# Side-chain changes in a minibinder against an MmcQ/YjbR family protein

The target was an MmcQ/YjbR family DNA-binding protein from Actinomycetes.

Target sequence: MSLTGPRLQRLACTAAQGLPGVTEGYPFTEHLLVFKVAGRVFLVVTQDPGEPIITVKVDPAHGAALIGEHDTIERGRYFDKRHWVSVGSGESVTASLAERLVHNSYELVTEQLPASQRTLLRQSIEDLKQTGIRSAGAADSQRKEDSDDERS

Starting binder sequence: QRLNISEKDLQNAFILFPSGGIDRDTLFLEFMIILSKLDPNSPEYERLYRFIKRNFPDADLEELLRRRRR

Co-folded model of the target and the binder:
């Protein structure tokens, strides 16, 4: 079955919510849902009329390949045009592809973190893999009040 | 309610953010958030707008402003 724009967006949100250290919100407008890790943006979900898309960070070569392979993947909106793609629904845009793109973006952004932050996130990812807990119903799987707070 | 944002403060924030672990794309979004909270008729808005346009020429500043109005 074809993935609709709203379903593409829900799958991307679910994938992002399952990753360690992720925060989400509407910091700029109520139509752009922004996901960050350690204060760095890695996913934007455009909830605005016209085109229900997601926007994720990519390596430029991977982004070029995606744009060439998928009719509904384009150079990313909002940010730097070489390091982001925007993904709309289309016959070749599967749930698996959408989830992988969210994960890839998260990994690219976390590679830029200082070494201590990378180590902490890596440990959290390994813990999730060992427990088998996925992000899908796990919005509250890690309910540690004191570890979530680094707002700044 | 009124922010006194100087060009020097903006330049210092821009220089310091990469060393503090924030990337250019996230910094752009943070500046757009600040811009969206300023009075569009204020000198602070004009200063920040010009700063963003100069320092992030590839980003979609105008598209984001249009989306905020709707």
């Amino acid at each position: 079955m074809s993935l609709t724009g709203p379903r593409l967006q829900r799958l991307a949100c679910t994938a992002a919510q399952g990753l360690p250290g992720v925060t989400e919100g509407y910091p700029f407008t109520e139509h752009l849902l922004v996901f960050k890790v350690a204060g760095r943006v890695f996913l934007v979900v455009t909830q605005d009329p016209g085109e229900p898309i997601i926007t994720v960070k990519v390596d430029p070569a991977h982004g070029a390949a995606l744009i060439g392979e998928h009719d509904t993947i384009e150079r990313g909106r909002y940010f730097d045009k070489r390091h982001w793609v925007s993904v709309g629904s289309g016959e070749s845009v599967t749930a698996s592809l959408a989830e992988r793109l969210v994960h890839n973006s998260y990994e690219l952004v976390t590679e830029q973190l200082p070494a201590s932050q990378r180590t902490l996130l890596r440990q959290s990812i390994e813990d999730l893999k060992q427990t088998g807990i996925r992000s899908a119903g796990a919005a509250d799987s890690q309910r540690k009040e004191d570890s979530d707070d680094e707002r700044s | 309610q009124r922010l006194n944002i100087s060009e020097k403060d903006l330049q210092n924030a821009f220089i310091l953010f990469p060393s503090g672990g924030i990337d250019r794309d996230t910094l752009f979004l943070e500046f757009m958030i600040i811009l969206s909270k300023l009075d569009p008729n204020s000198p602070e808005y004009e200063r920040l707008y010009r700063f963003i346009k100069r320092n992030f020429p590839d980003a979609d500043l105008e598209e984001l402003l249009r989306r905020r109005r709707r």

All structures and binding effects here were computed rather than measured, so read them as predictions.

## Variant 1

K8R+R67F was predicted to bind more tightly than the starting design and became the running best. Binder R67 had formed a salt bridge with target D48 but sat near the like-charged target R77. Phenylalanine instead packed against target T29, H31, L32, T46, D48 and Y78, plausibly trading repulsion for burial. Binder position 8 made no lasting contact with either side chain.

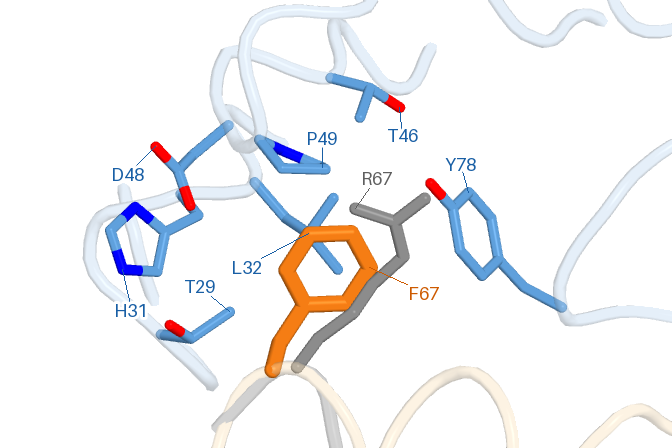
R67F, with the old side chain gray and the new one orange, near target T29, H31, L32, D48 and Y78 in blue. The close-ups each come from a single predicted structure, whose polar contacts are dashed; a bond that most other predictions lack is treated as absent in the text.

## Variant 2

With G21N+F28L, the modelled interface deteriorated. Binder loop residue 21 lost its backbone hydrogen bond to target R40. In helix 2, leucine only grazed target F79, where the binder's phenylalanine had packed, suggesting that the smaller side chain filled the space less well.

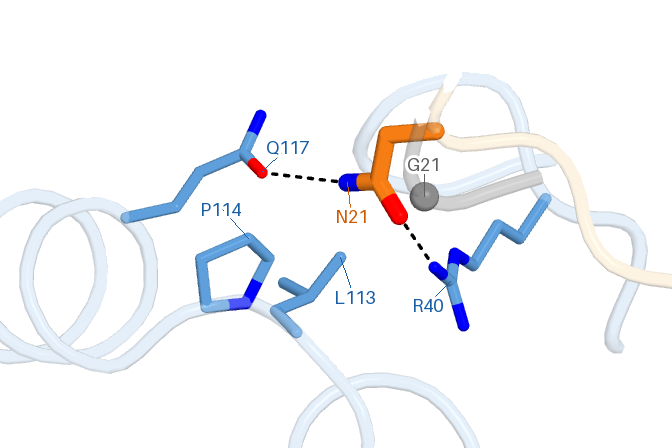
G21N beside target R40, L113, P114 and Q117.

## Variant 3

I22L+D23V+I33M+E63M was predicted to bind far more weakly, and the binder could not be placed reliably. Binder D23 and E63 had paired with target K57 and R77, respectively. Their uncharged replacements could not form salt bridges, a possible cause of the decline.

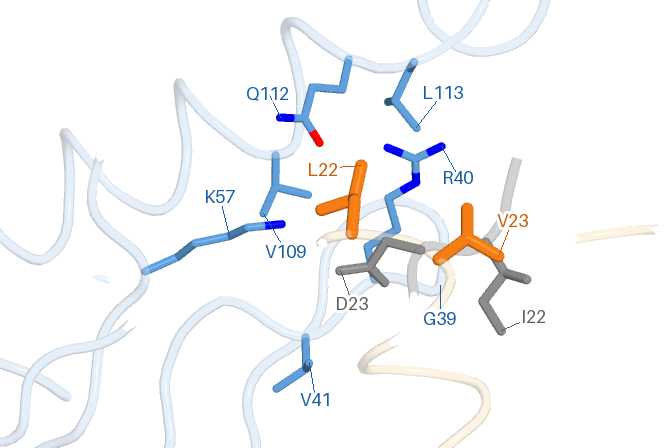
I22L+D23V overlaid on the earlier pose, near target G39, R40 and K57.

## Variant 4

The modelled interface deteriorated sharply with E30R+L64Y, leaving no dependable complex. Binder E30 had paired with target K36, so arginine probably introduced repulsion. In helix 4, tyrosine may have crowded the space that binder L64 had occupied against target F28 and Y78.

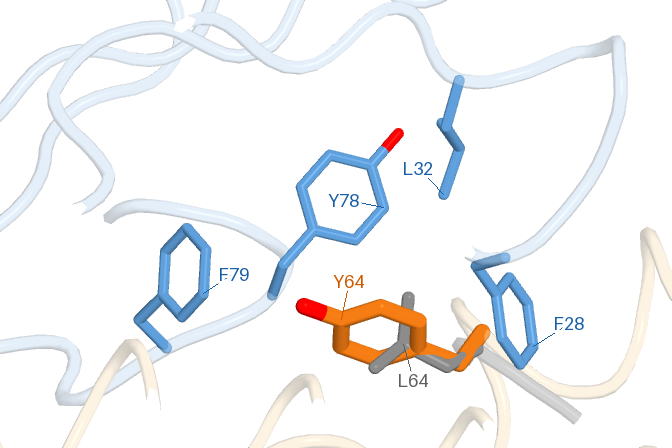
L64Y with target F28, L32, Y78 and F79.

## Variant 5

A59I+D60E+L64E+R66E was predicted to bind much more weakly, with its placement uncertain. Binder D60 had made a backbone hydrogen bond with target Y78 and a salt bridge with target K81, a geometry that longer glutamate might disturb. Replacing binder L64 also put a charge where aromatic packing had been, which was probably costly.

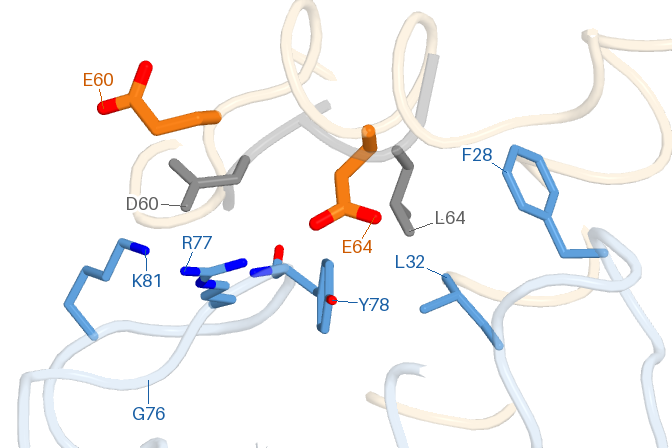
L64E+D60E superimposed on the earlier pose, near target F28, Y78 and K81.

## Variant 6

D25N+F28M+D60N+R68Y made the modelled interface much worse, and no trustworthy arrangement emerged. Asparagine resembles aspartate in shape but lacks the charge that had paired binder D25 with target K57 and binder D60 with target K81. That loss may have mattered, as may removing the binder's F28 ring from target F79.

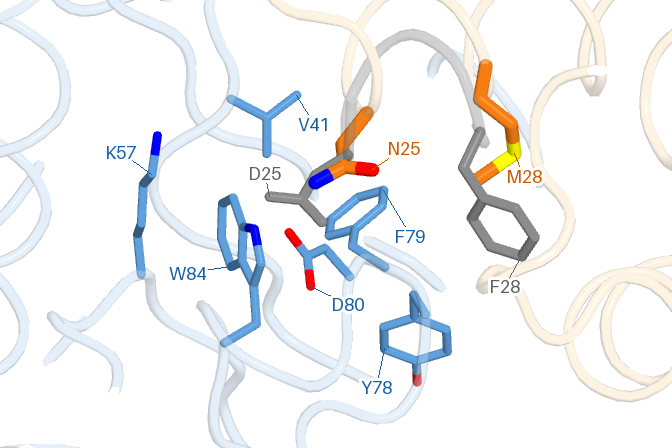
D25N+F28M near target K57, F79 and W84.

## Variant 7

I5R+D9E+P18N+R69P was predicted to bind far more tightly and became the running best. None of these positions touched the target consistently before or after, so contacts did not explain the gain. Removing proline from helix 1 or adding it to the terminal loop might have favored a suitable binder shape.

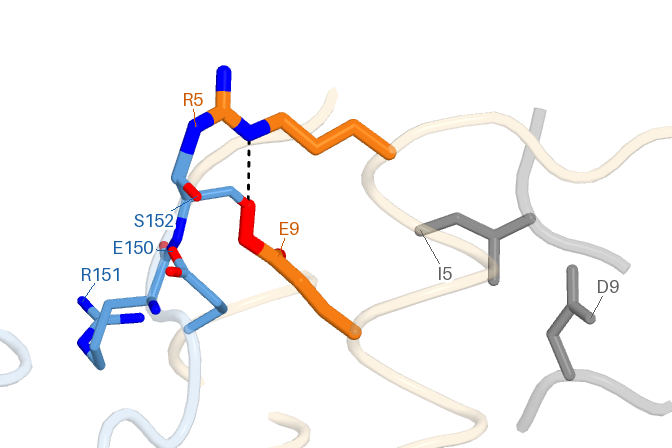
D9E+I5R, with the old binder overlaid on the new pose and target E150, R151 and S152 drawn.

## Variant 8

With D25F+L29I+I33N+E63H, the modelled interface deteriorated greatly. Binder F25 still packed against target F79 and W84, but lacked aspartate's salt bridge to target K57 and hydrogen bond to W84. Binder I29 left target V34 for P27 and V41, binder N33 lost target F28, and binder H63 disengaged. Fresh packing around target F79 apparently could not compensate.

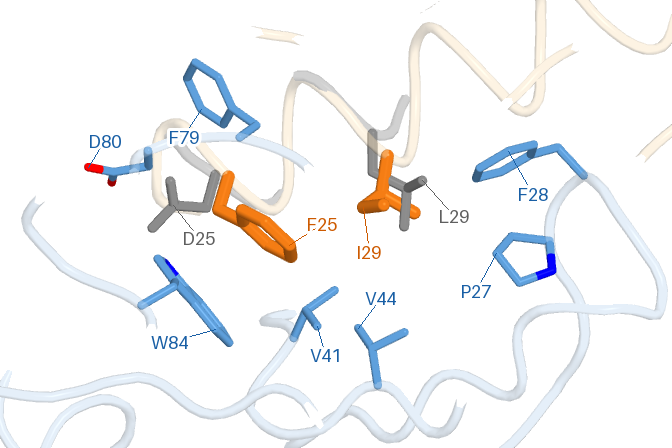
D25F+L29I among target P27, V41, F79 and W84.

## Variant 9

Far weaker binding was predicted for T26H+E30D+M32L+L65E, which had no credible bound position. In helix 2, binder T26 had hydrogen-bonded to the backbone of target V41, and binder M32 had rested on target F28. Bulky histidine and branched leucine might have fitted poorly, though no single change could be blamed.

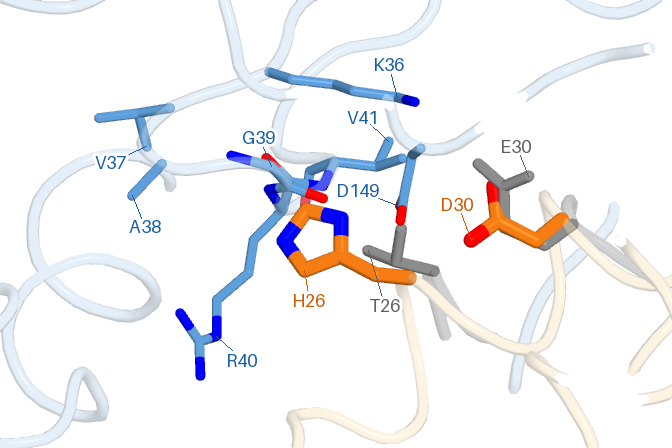
T26H+E30D laid over the earlier pose, beside target K36, R40 and V41.

## Variant 10

The modelled interface improved with E9A+K37Y+F51Y+A59N, and these changes were carried forward. Binder loop residue N59 kept alanine's packing on target F79 and added a hydrogen bond to the backbone of target D80. Binder D60 and R68 also gained hydrogen bonds, to target Y78 and T29. These additions plausibly helped, although the other changed positions, which lacked persistent contacts, could have acted indirectly.

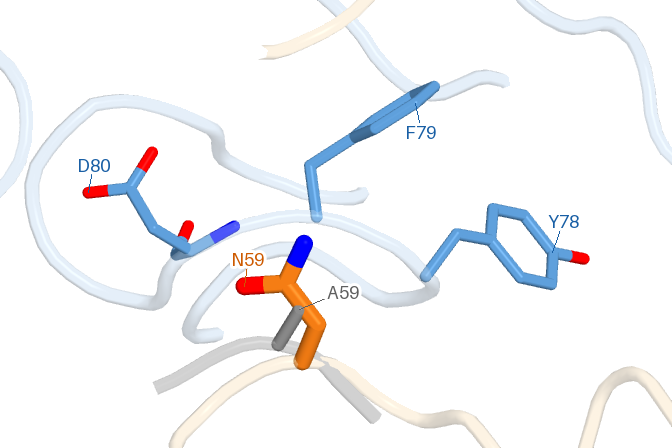
A59N next to target Y78, F79 and D80.

## Variant 11

G21E+F67H was predicted to bind more weakly than the new running best. Binder E21 preserved the backbone hydrogen bond to target R40. Binder H67 formed hydrogen bonds with target T29, D48 and Y78 but gave up packing on target F28, T29 and H31, while binder D60, R68 and R70 lost hydrogen bonds. A nonpolar ring seemed to suit this patch better.

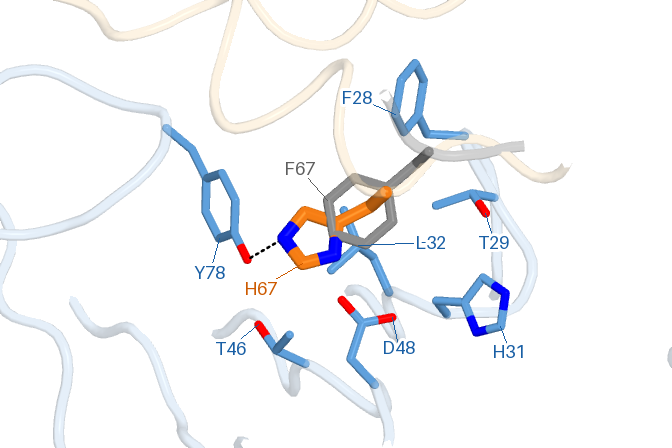
F67H among target F28, T29, H31, D48 and Y78.

## Variant 12

I22D+D25W+Y37E+D60W caused a large deterioration in the modelled interface, leaving the binding geometry unresolved. Tryptophans replaced the compact aspartates paired with target K57 and K81, so both lost charge and added bulk were plausible causes.

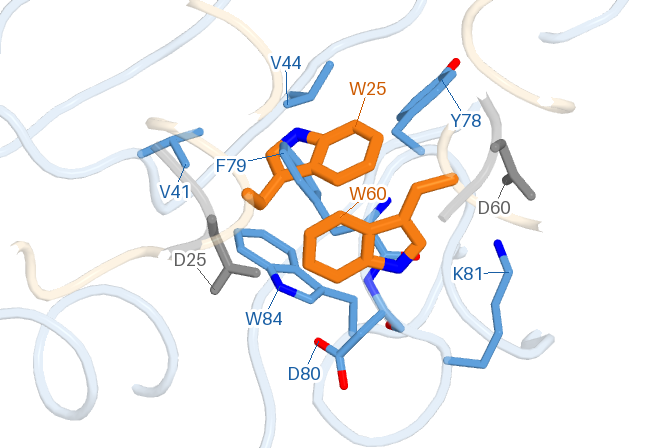
D25W+D60W overlaid on the earlier pose, near target Y78, F79, K81 and W84.

## Variant 13

R5S+I33L+S36F+D58I was predicted to bind far more weakly. Binder L33 retained packing on target P27 and F28, while binder position 36 switched from target F28 to Y78. The binder shifted, breaking its N59 contacts and the backbone pairing of its D60 with target Y78. The larger side chain at 36 may have forced that movement.

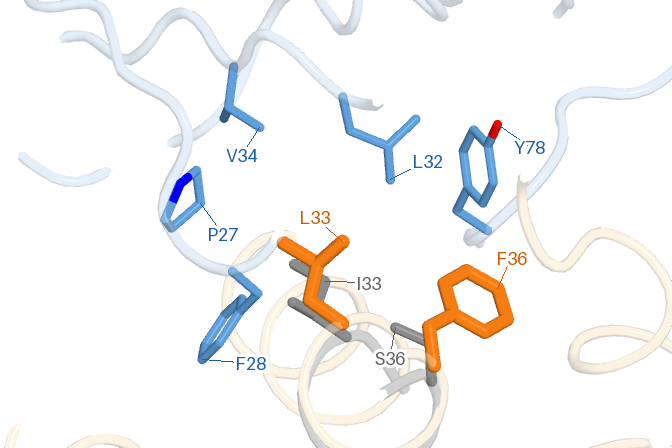
I33L+S36F near target P27, F28 and Y78, with the old binder superimposed on the new pose.

## Variant 14

The modelled interface deteriorated markedly with L29F+E30D. Binder D30 kept the salt bridge to target K36, and binder F29 reached beyond target V34 to P27, F28 and F79. However, the binder moved, and its own F28 came away from target F79. The extra bulk seemingly disturbed the neighboring fit.

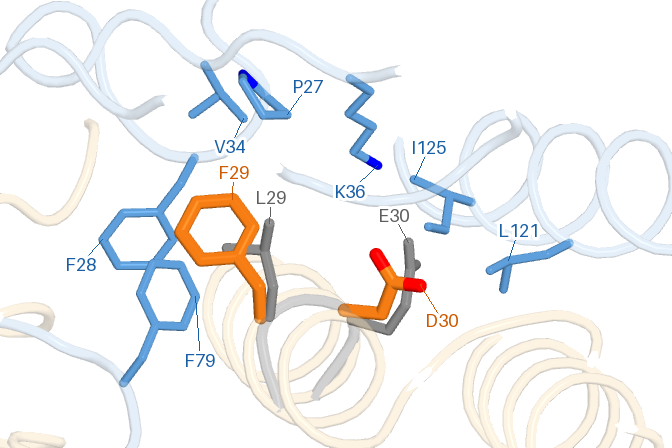
L29F+E30D near target F28, V34, K36 and F79, with the old binder laid over the new pose.

## Variant 15

Y37H+L64H+R68Y+R70A was predicted to bind much more weakly. Binder H64 still lay against target F28 and Y78, but binder Y68 lost the backbone hydrogen bond to target T29. Alanine kept none of binder R70's contacts with target Y26, F28 and T29. A looser tail might explain why the binder shifted, also separating its D23 from target K57.

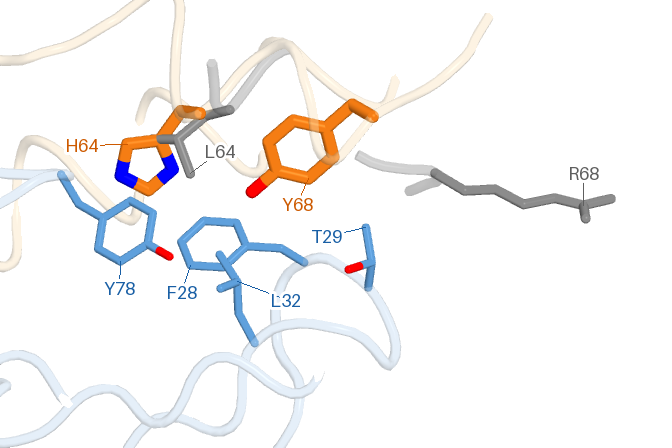
L64H+R68Y with target F28, T29, L32 and Y78.

## Variant 16

With T26S+F67H, the modelled interface deteriorated severely. Binder S26 kept the hydrogen bond to the backbone of target V41, and binder H67 again exchanged some packing for hydrogen bonds. This time the binder moved, and its G21 lost the bond to target R40. The steeper decline than in variant 11 suggested a role for threonine's methyl group, though T26S was never tested alone.

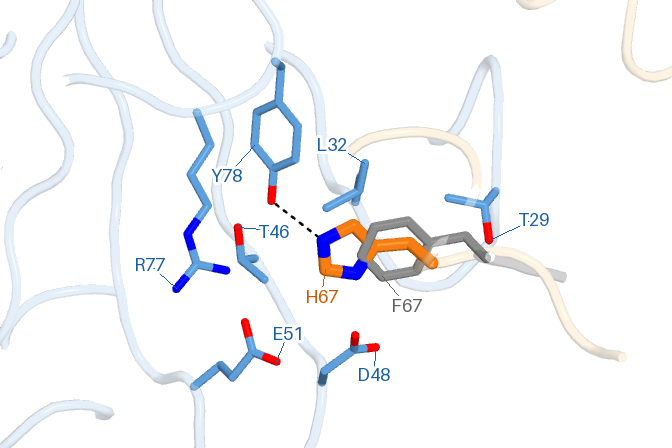
F67H near target T29, L32, D48 and Y78.

## The final design

Variant 10 was the overall best, predicted to bind far more tightly than the start through a confidently modelled interface. It carried I5R+K8R+D9A+P18N+K37Y+F51Y+A59N+R67F+R69P.

Final sequence: QRLNRSERALQNAFILFNSGGIDRDTLFLEFMIILSYLDPNSPEYERLYRYIKRNFPDNDLEELLRFRPR

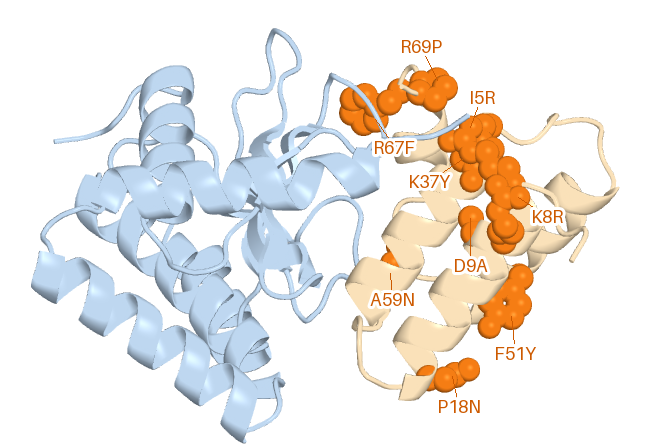
The final complex, with the target pale blue, the binder pale orange and side chains that differ from the start as orange spheres.

## What the predictions favor

Because changes came in groups, preferences at single positions are inferences. The predictions favor acidic binder residues facing the target's basic ones: D23 and D25 at target K57, E30 at target K36, D60 at target K81, and E63 at target R77.

They also favor closely fitting hydrophobic side chains: binder F28 on target F79, binder L29 on target V34, and binder M32, I33, L64 and F67 around target F28. Hydrogen bonds involving the backbone, from binder G21, T26, N59, D60, R68 and R70, complete the interface. Positions outside it are worth exploring too, since they supplied the largest predicted gain.

The predictions argue against neutralizing or reversing the interface acids, adding bulk at binder positions 25, 29 or 36, making 33, 64 or 67 polar, or stripping the tail of its contacts. New contacts did not make up for a displaced binder.